Mutating a minibinder against a Rubrobacter Rieske protein

The target is a Rieske (2Fe-2S) protein from Rubrobacter, or possibly one domain of it: MISPYKPDVQVYPDPAPKVKERNRWHFVCRLEEVPEGGMRPFKVGGRRIVVARVGGKLRAVANTCPHEAARMSDGKVERMWHGDRVGEHYQRERCVIVCPWHNFEFDLDTGGSVSEPERMRLKTYPVEVLNGEVLVLV

The starting design is a 67-residue minibinder: GMSRDEIVSKARQQYREMGIEVGEQEMEDFVVFFENVQEHPMRNVRTDEELDRLFREAIELVRRMNQ

The two are predicted to dock like this:
């Protein structure tokens, strides 16, 4: 008999593992395989992601544009100046990934689109480097 | 890879050498993290110095993630 609750998921009291199945760090590549200003796509934990390197920092976001599903890894990454107010001496550098089809720009730290951050967002994923190995939390 | 007991033993040594007083929760967080990820970072570790560096790097990473 097949349960509507998918019997491969137990409620309790099961001696379940301590680590959650979908919140795991995955090795994706060596650090040198993502050059400055470059990016590489991966399929990790059932997700399509892209890892980008900008300003020496790695970031990981979804590899599918929320607008029309363009492959973000076919676009580009850029550093751009962003001021919070016109005429201020204060400006912030932000790093964006640019969709190849319609040039939508998404902030690599927040995932939010530059033009419509409340409506379009790329999912971001934690990324770390340990002993030259790039790890992404999916 | 390293067993949980080996990870704990090495981590306690490394925290001590770094001058960090580690609590039980931070130690557990570190061990869970390291058990999950060790396979690839360990593959080319050949010397005690390299192992020390790996653990120091991993401890710093976990502490940063907890901030």
């Amino acid at each position: 008999m097949i349960s509507p609750y998918k019997p491969d998921v137990q409620v309790y009291p099961d001696p379940a593992p301590k680590v959650k199945e979908r919140n795991r760090w995955h090795f994706v590549c060596r650090l040198e395989e993502v050059p400055e200003g470059g990016m590489r796509p991966f399929k990790v934990g059932g997700r399509r992601i892209v890892v980008a390197r900008v300003g020496g920092k790695l970031r990981a976001v979804a590899n599918t544009c929320p607008h029309e599903a363009a492959r973000m890894s076919d676009g580009k990454v850029e550093r751009m100046w962003h001021g919070d107010r016109v005429g201020e001496h204060y400006q912030r550098e932000r790093c964006v990934i640019v969709c190849p089809w319609h040039n939508f720009e998404f902030d690599l730290d927040t995932g939010g689109s530059v033009s419509e951050p409340e409506r379009m967002r790329l999912k971001t994923y934690p990324v770390e480097v340990l002993n030259g190995e790039v790890l992404v939390l999916v | 890879g390293m067993s949980r007991d080996e990870i704990v033993s090495k981590a306690r040594q490394q925290y001590r050498e770094m001058g960090i007083e580690v609590g039980e929760q931070e130690m557990e967080d570190f061990v869970v993290f390291f058990e999950n990820v060790q396979e690839h970072p360990m593959r080319n570790v050949r010397t005690d110095e390299e192992l020390d560096r790996l653990f120091r790097e991993a401890i710093e990473l976990v502490r940063r993630m907890n901030q």

Nothing here is measured: every structure and every effect on binding is a model's prediction.

The site lies mostly on the target's strands, where aromatic W25 and F27 join aliphatic L130, L135 and L137, alongside acidic E128 and E133 and the loop residue N131. The binder meets it with helix 2 (F33, N36, V37), a loop (H40, P41, R43) and helix 3 (L54, E57, A58, L61, R64, M65). All mutations are in the binder, each candidate being built on the running best.

The first candidate, N36→L + V37→S, is predicted to reduce affinity sharply. Binder N36 originally hydrogen-bonds to the backbone of target W25, while V37 rests against target W25 and L135. The variant cannot be placed reliably. Leucine's side chain cannot make that bond and serine offers little nonpolar surface, so either could be responsible.

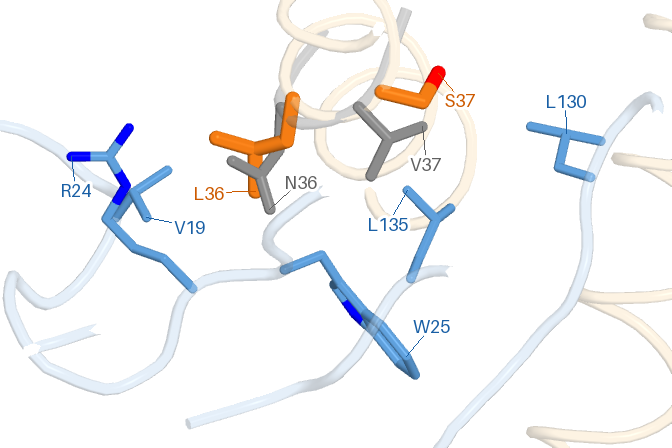
N36→L + V37→S near target W25, L130 and L135, with old side chains gray, new ones orange and target residues blue. Here and below, any dashes link polar atoms that lie close in one sampled model; a bond that most other predictions lack is treated as absent in the text.

H40→Y + L54→Y is a predicted regression from the running best. Y40 keeps histidine's contact with target F27 but loses E133, while Y54 adds target N131 to leucine's contact with L130. Binder P41 and E57 also lose some packing, so the larger rings may disturb their neighbors.

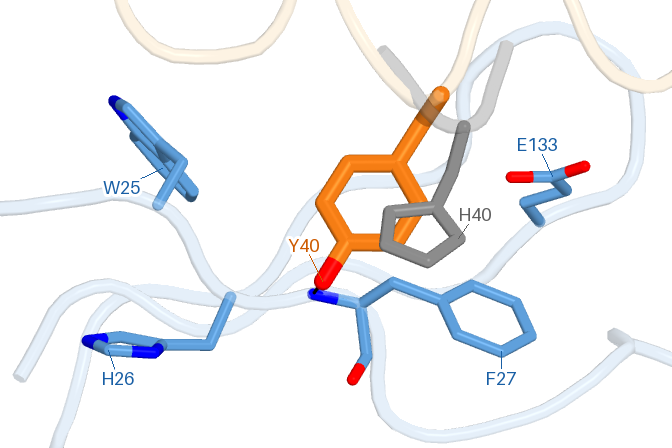
H40→Y beside target F27 and E133.

If you make R43→N + E57→M, modelled binding goes down. N43 escapes arginine's closeness to the like-charged target R30 but gives up its salt bridge to E133. M57 touches target N131, without glutamate's hydrogen bond to that backbone or its contact with L130. The lost polar links plausibly outweigh any relief from repulsion.

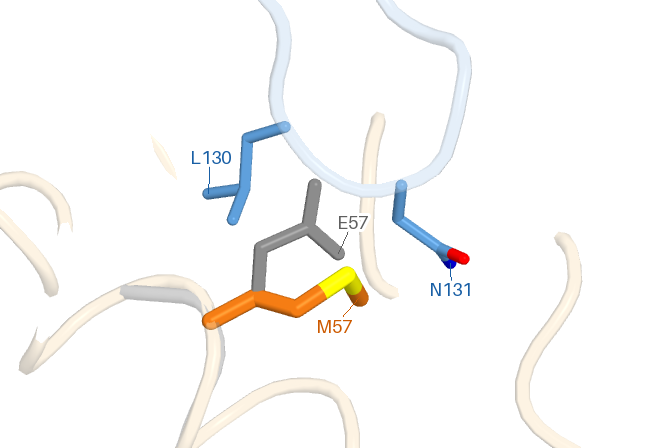
E57→M beside target L130 and N131.

Following F33→L + P41→A, the target is expected to be bound far worse. Binder F33 lies against target W25 and L130, and P41 against L130 and E133, with its backbone bonding to N131. Both replacements are smaller, and alanine may loosen the loop, but no dependable complex emerges to test either idea.

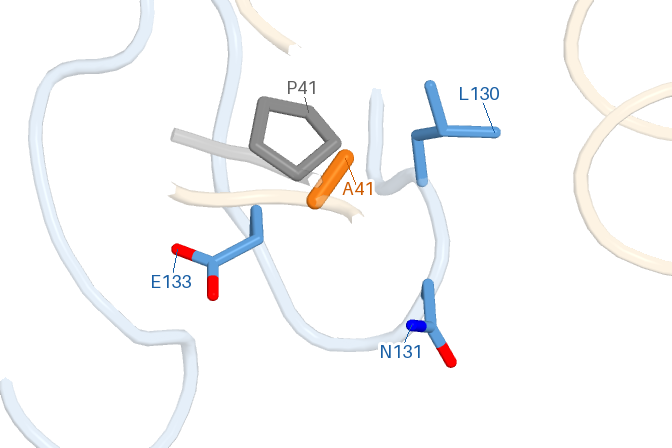
P41→A beside target L130, N131 and E133.

N36→F + N44→D is predicted to enhance affinity and becomes the running best. Position 36 trades its hydrogen bond for packing against target W25 and F27, whose rings are natural partners for phenylalanine. Position 44 makes no lasting contact before or after, though its contribution cannot be separated out. The binder also resettles: its M42 reaches target F27, its R43 backbone bonds to target N131, and its V37 moves from target W25 and L135 to L130, which binder P41 leaves.

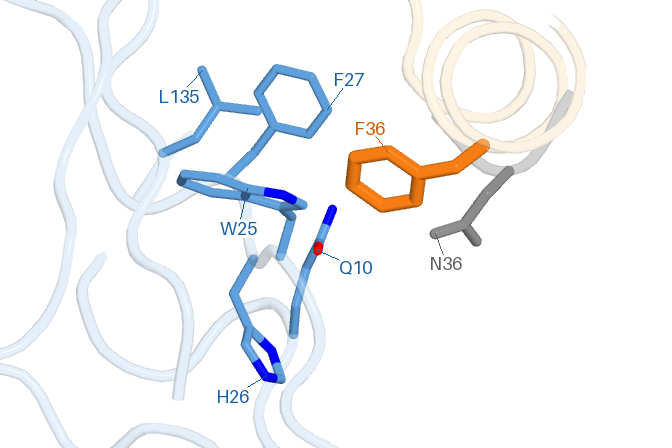
N36→F among target W25, F27 and L135.

E57→R + R64→L is a predicted improvement on the running best, and both mutations carry forward. Where E57 bonds to the backbone of target N131, R57 bonds to that of V129 and forms a salt bridge with E128. Position 64 gives up its own bridge to target E128 and, as leucine, nestles against W25 and E128. The pair may work by handing the charge pairing to one position and freeing the other to cover tryptophan. As the binder shifts, H40 hydrogen-bonds to target E133, M42 also touches E133, and the L61 backbone bonds to target W25.

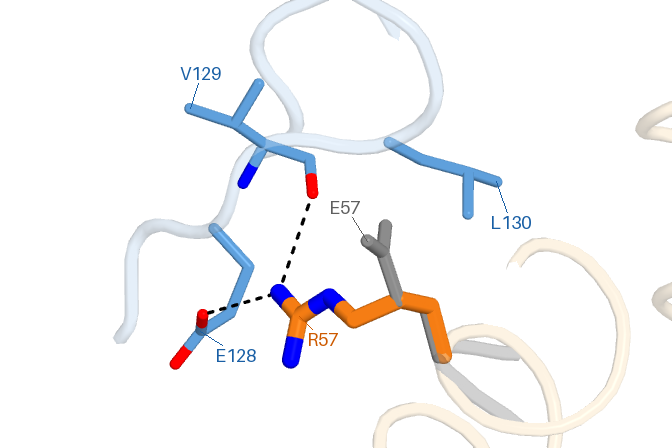
E57→R beside target E128, V129 and L130.

Make F36→S + R57→E, and computed binding drops steeply. F36's contact with target F27 gives way to a serine that only grazes W25. E57 merely brushes target L130 and N131, with arginine's salt bridge and hydrogen bond gone, and the binder shifts. Removing a ring and putting an acid near target E128 could both hurt.

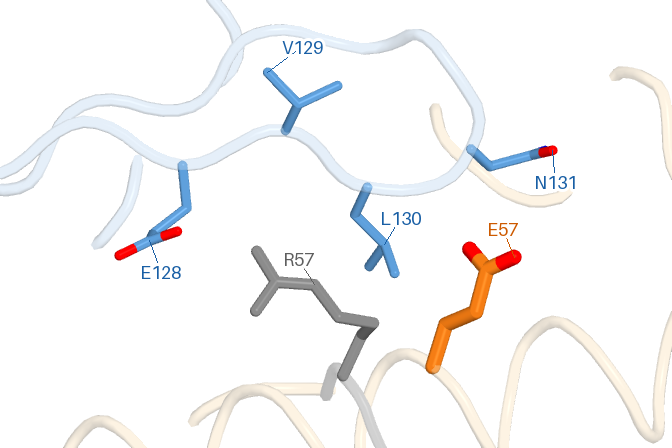
R57→E beside target E128, V129, L130 and N131.

After V32→Y + F33→V, the target is predicted to be held far more weakly. Binder V32 hardly reaches target R24, whereas F33 now sits against target W25 and L135. The variant has no trustworthy placement. Valine may be too short to replace the ring, though tyrosine's added bulk could also interfere.

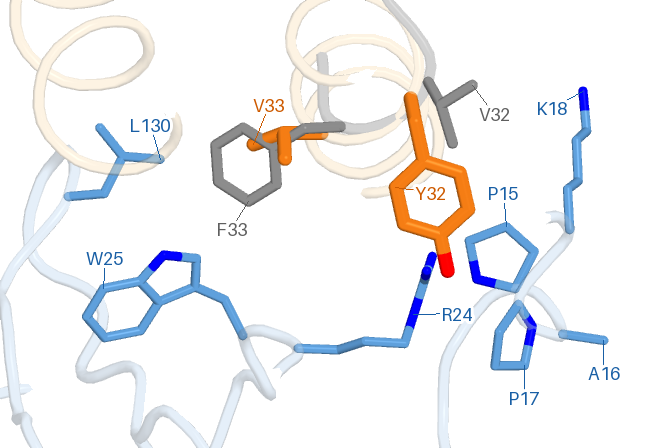
V32→Y + F33→V near target R24, W25 and L130.

F36→N + L64→R is a strongly affinity-reducing change in the model. It restores two starting residues, removing the side chains that cover target F27 (F36) and W25 and E128 (L64), and leaves the binding geometry uncertain. Besides the lost nonpolar surface, binder R64 might now compete with R57 for target E128.

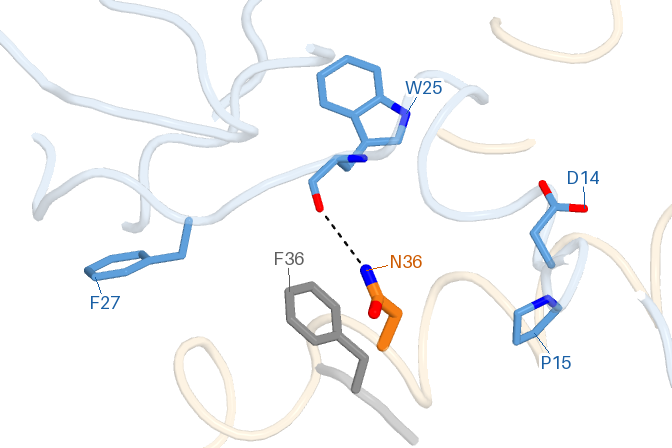
F36→N near target W25 and F27.

R57→L + M65→E is a large predicted regression. Leucine cannot reproduce R57's polar links to target E128 and V129, and glutamate puts a charge where M65 lies against target W25 and L137. Either mismatch could explain why no convincing complex is found.

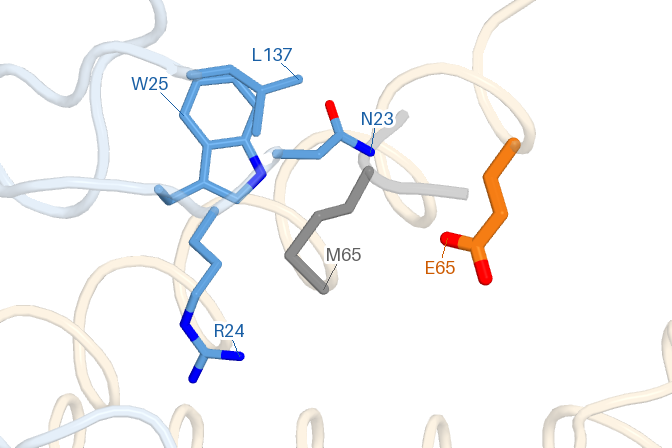
M65→E near target W25 and L137.

If you make H40→R + V62→I, expected binding goes down. R40 keeps histidine's packing against target F27 and E133 and turns the E133 hydrogen bond into a salt bridge. Position 62 only skims target W25 either way. These local contacts do not explain the decline, but the binder moves and its F36 and M42 both leave target F27, which may cost more than the bridge gains.

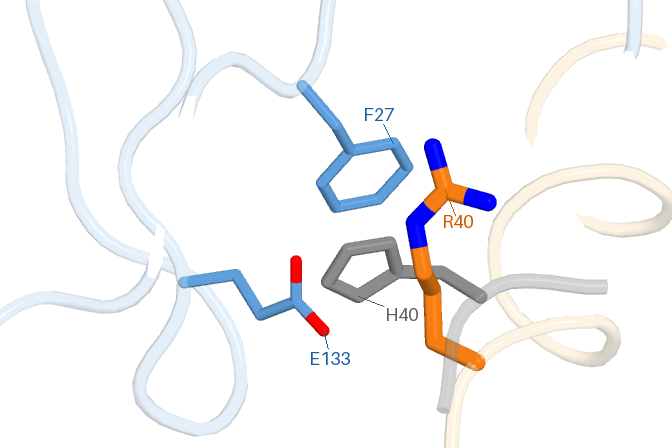
H40→R beside target F27 and E133.

Following R43→M + L54→A, the target is predicted to be bound less well. M43 lies against target F27, L130 and N131, and the backbone bond to N131 passes from binder position 43 to D44. However, binder M42 loses target F27 and N131, and A54 retains little of leucine's contact with L130. The new packing apparently fails to make up for the old.

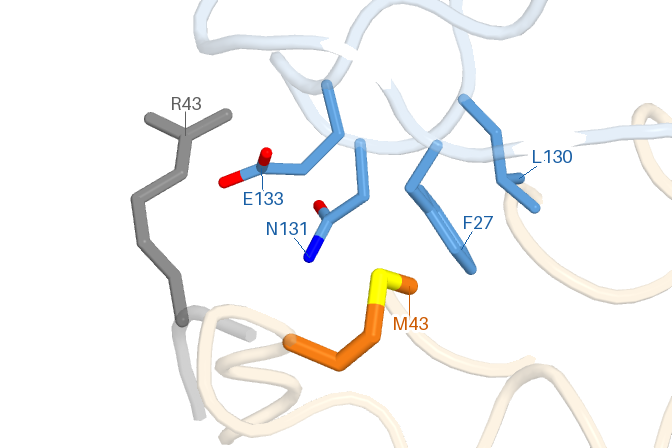
R43→M among target F27, L130, N131 and E133.

V37→W + R57→K is computed to reduce affinity greatly, and the variant has no reliable fit. Tryptophan may be too large for V37's place against target L130. Lysine keeps the positive charge but may not engage target E128 and the V129 backbone together, as arginine's broad tip does.

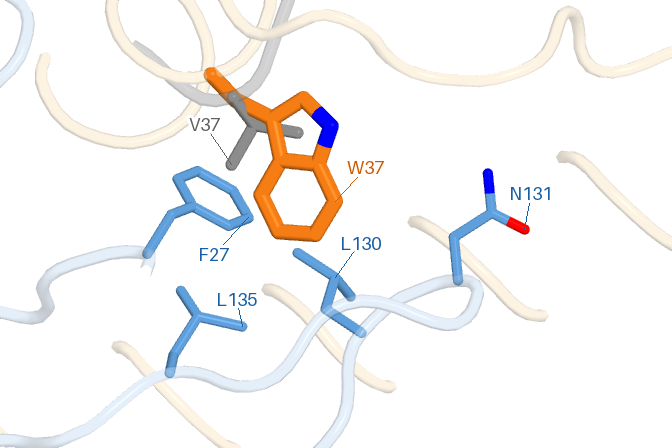
V37→W near target F27, L130 and L135.

F33→P + L61→K falls far behind the running best in predicted binding. Binder F33 and L61 both cover target W25 and L135, and L61 also touches E128. With no credible placement, the cause is an inference: proline tends to break helices, and lysine brings charge to a largely oily patch.

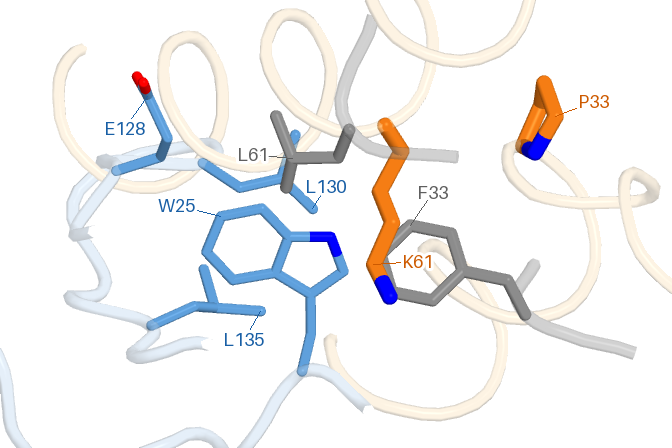
F33→P + L61→K near target W25, E128, L130 and L135.

Make F36→M + L61→F, and modelled binding goes down sharply. Both stay hydrophobic, yet the model cannot settle on a complex. Shape may matter here: methionine lacks the ring that meets target F27, and phenylalanine could crowd leucine's space among target W25, E128 and L135.

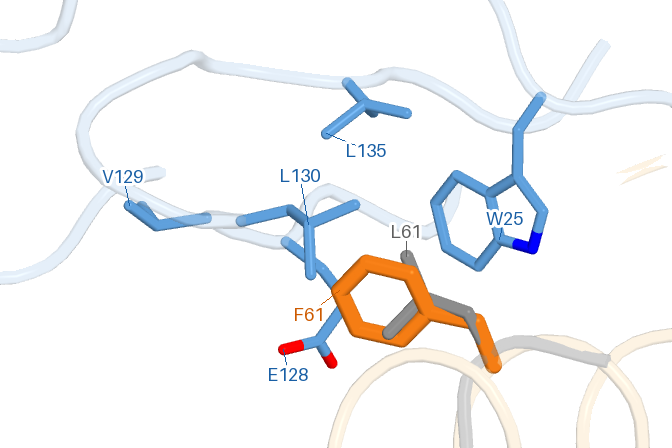
L61→F among target W25, E128 and L135.

Following F36→S + L64→S, the target is expected to be bound much worse. Position 36 loses target F27 and scarcely reaches W25, while position 64 lets go of target W25 and E128. The binder shifts, also losing H40's hydrogen bond to target E133 and M42's contact with F27. Small, polar serines probably leave too much of the aromatic surface uncovered.

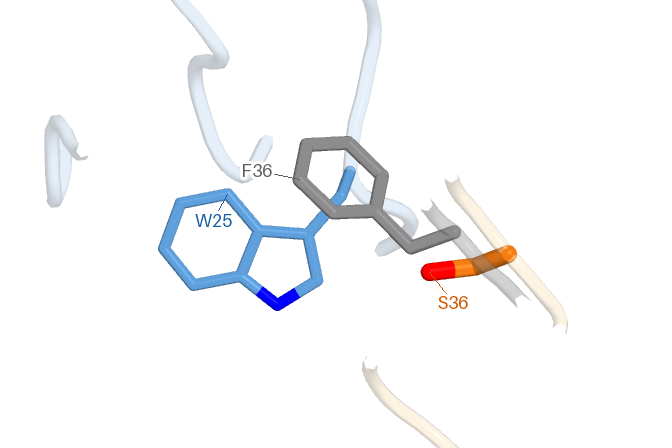
F36→S beside target W25.

The best design overall carries N36→F + N44→D + E57→R + R64→L: GMSRDEIVSKARQQYREMGIEVGEQEMEDFVVFFEFVQEHPMRDVRTDEELDRLFRRAIELVRLMNQ

It is predicted to bind far better than the start, and its interface is modelled with confidence.

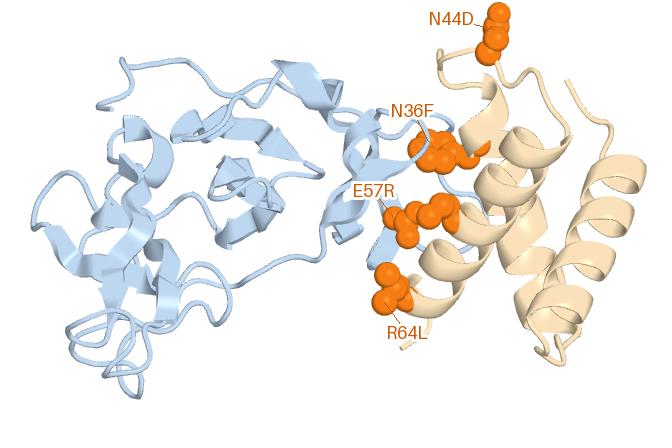
The final complex, with the target pale blue, the binder pale orange and the side chains changed from the start as orange spheres.

Because the mutations come in pairs, single-position preferences remain inferences. The predictions favor well-fitted nonpolar cover for the target's strands: phenylalanine at binder position 33 for target W25 and L135 and at 36 for F27, compact V37 and L54 for target L130, and binder L61, L64 and M65 around target W25. In the binder's loop, M42 spans target F27, L130, N131 and E133.

Around that core, they favor arginine at binder position 57 for target E128 and the V129 backbone, histidine at 40 for target E133, and a loop backbone able to hydrogen-bond to target N131. They disfavor pairs of mutations that shrink the nonpolar side chains or make them polar, put charge at 61 or 65, or add large rings at 37, 54 or 61.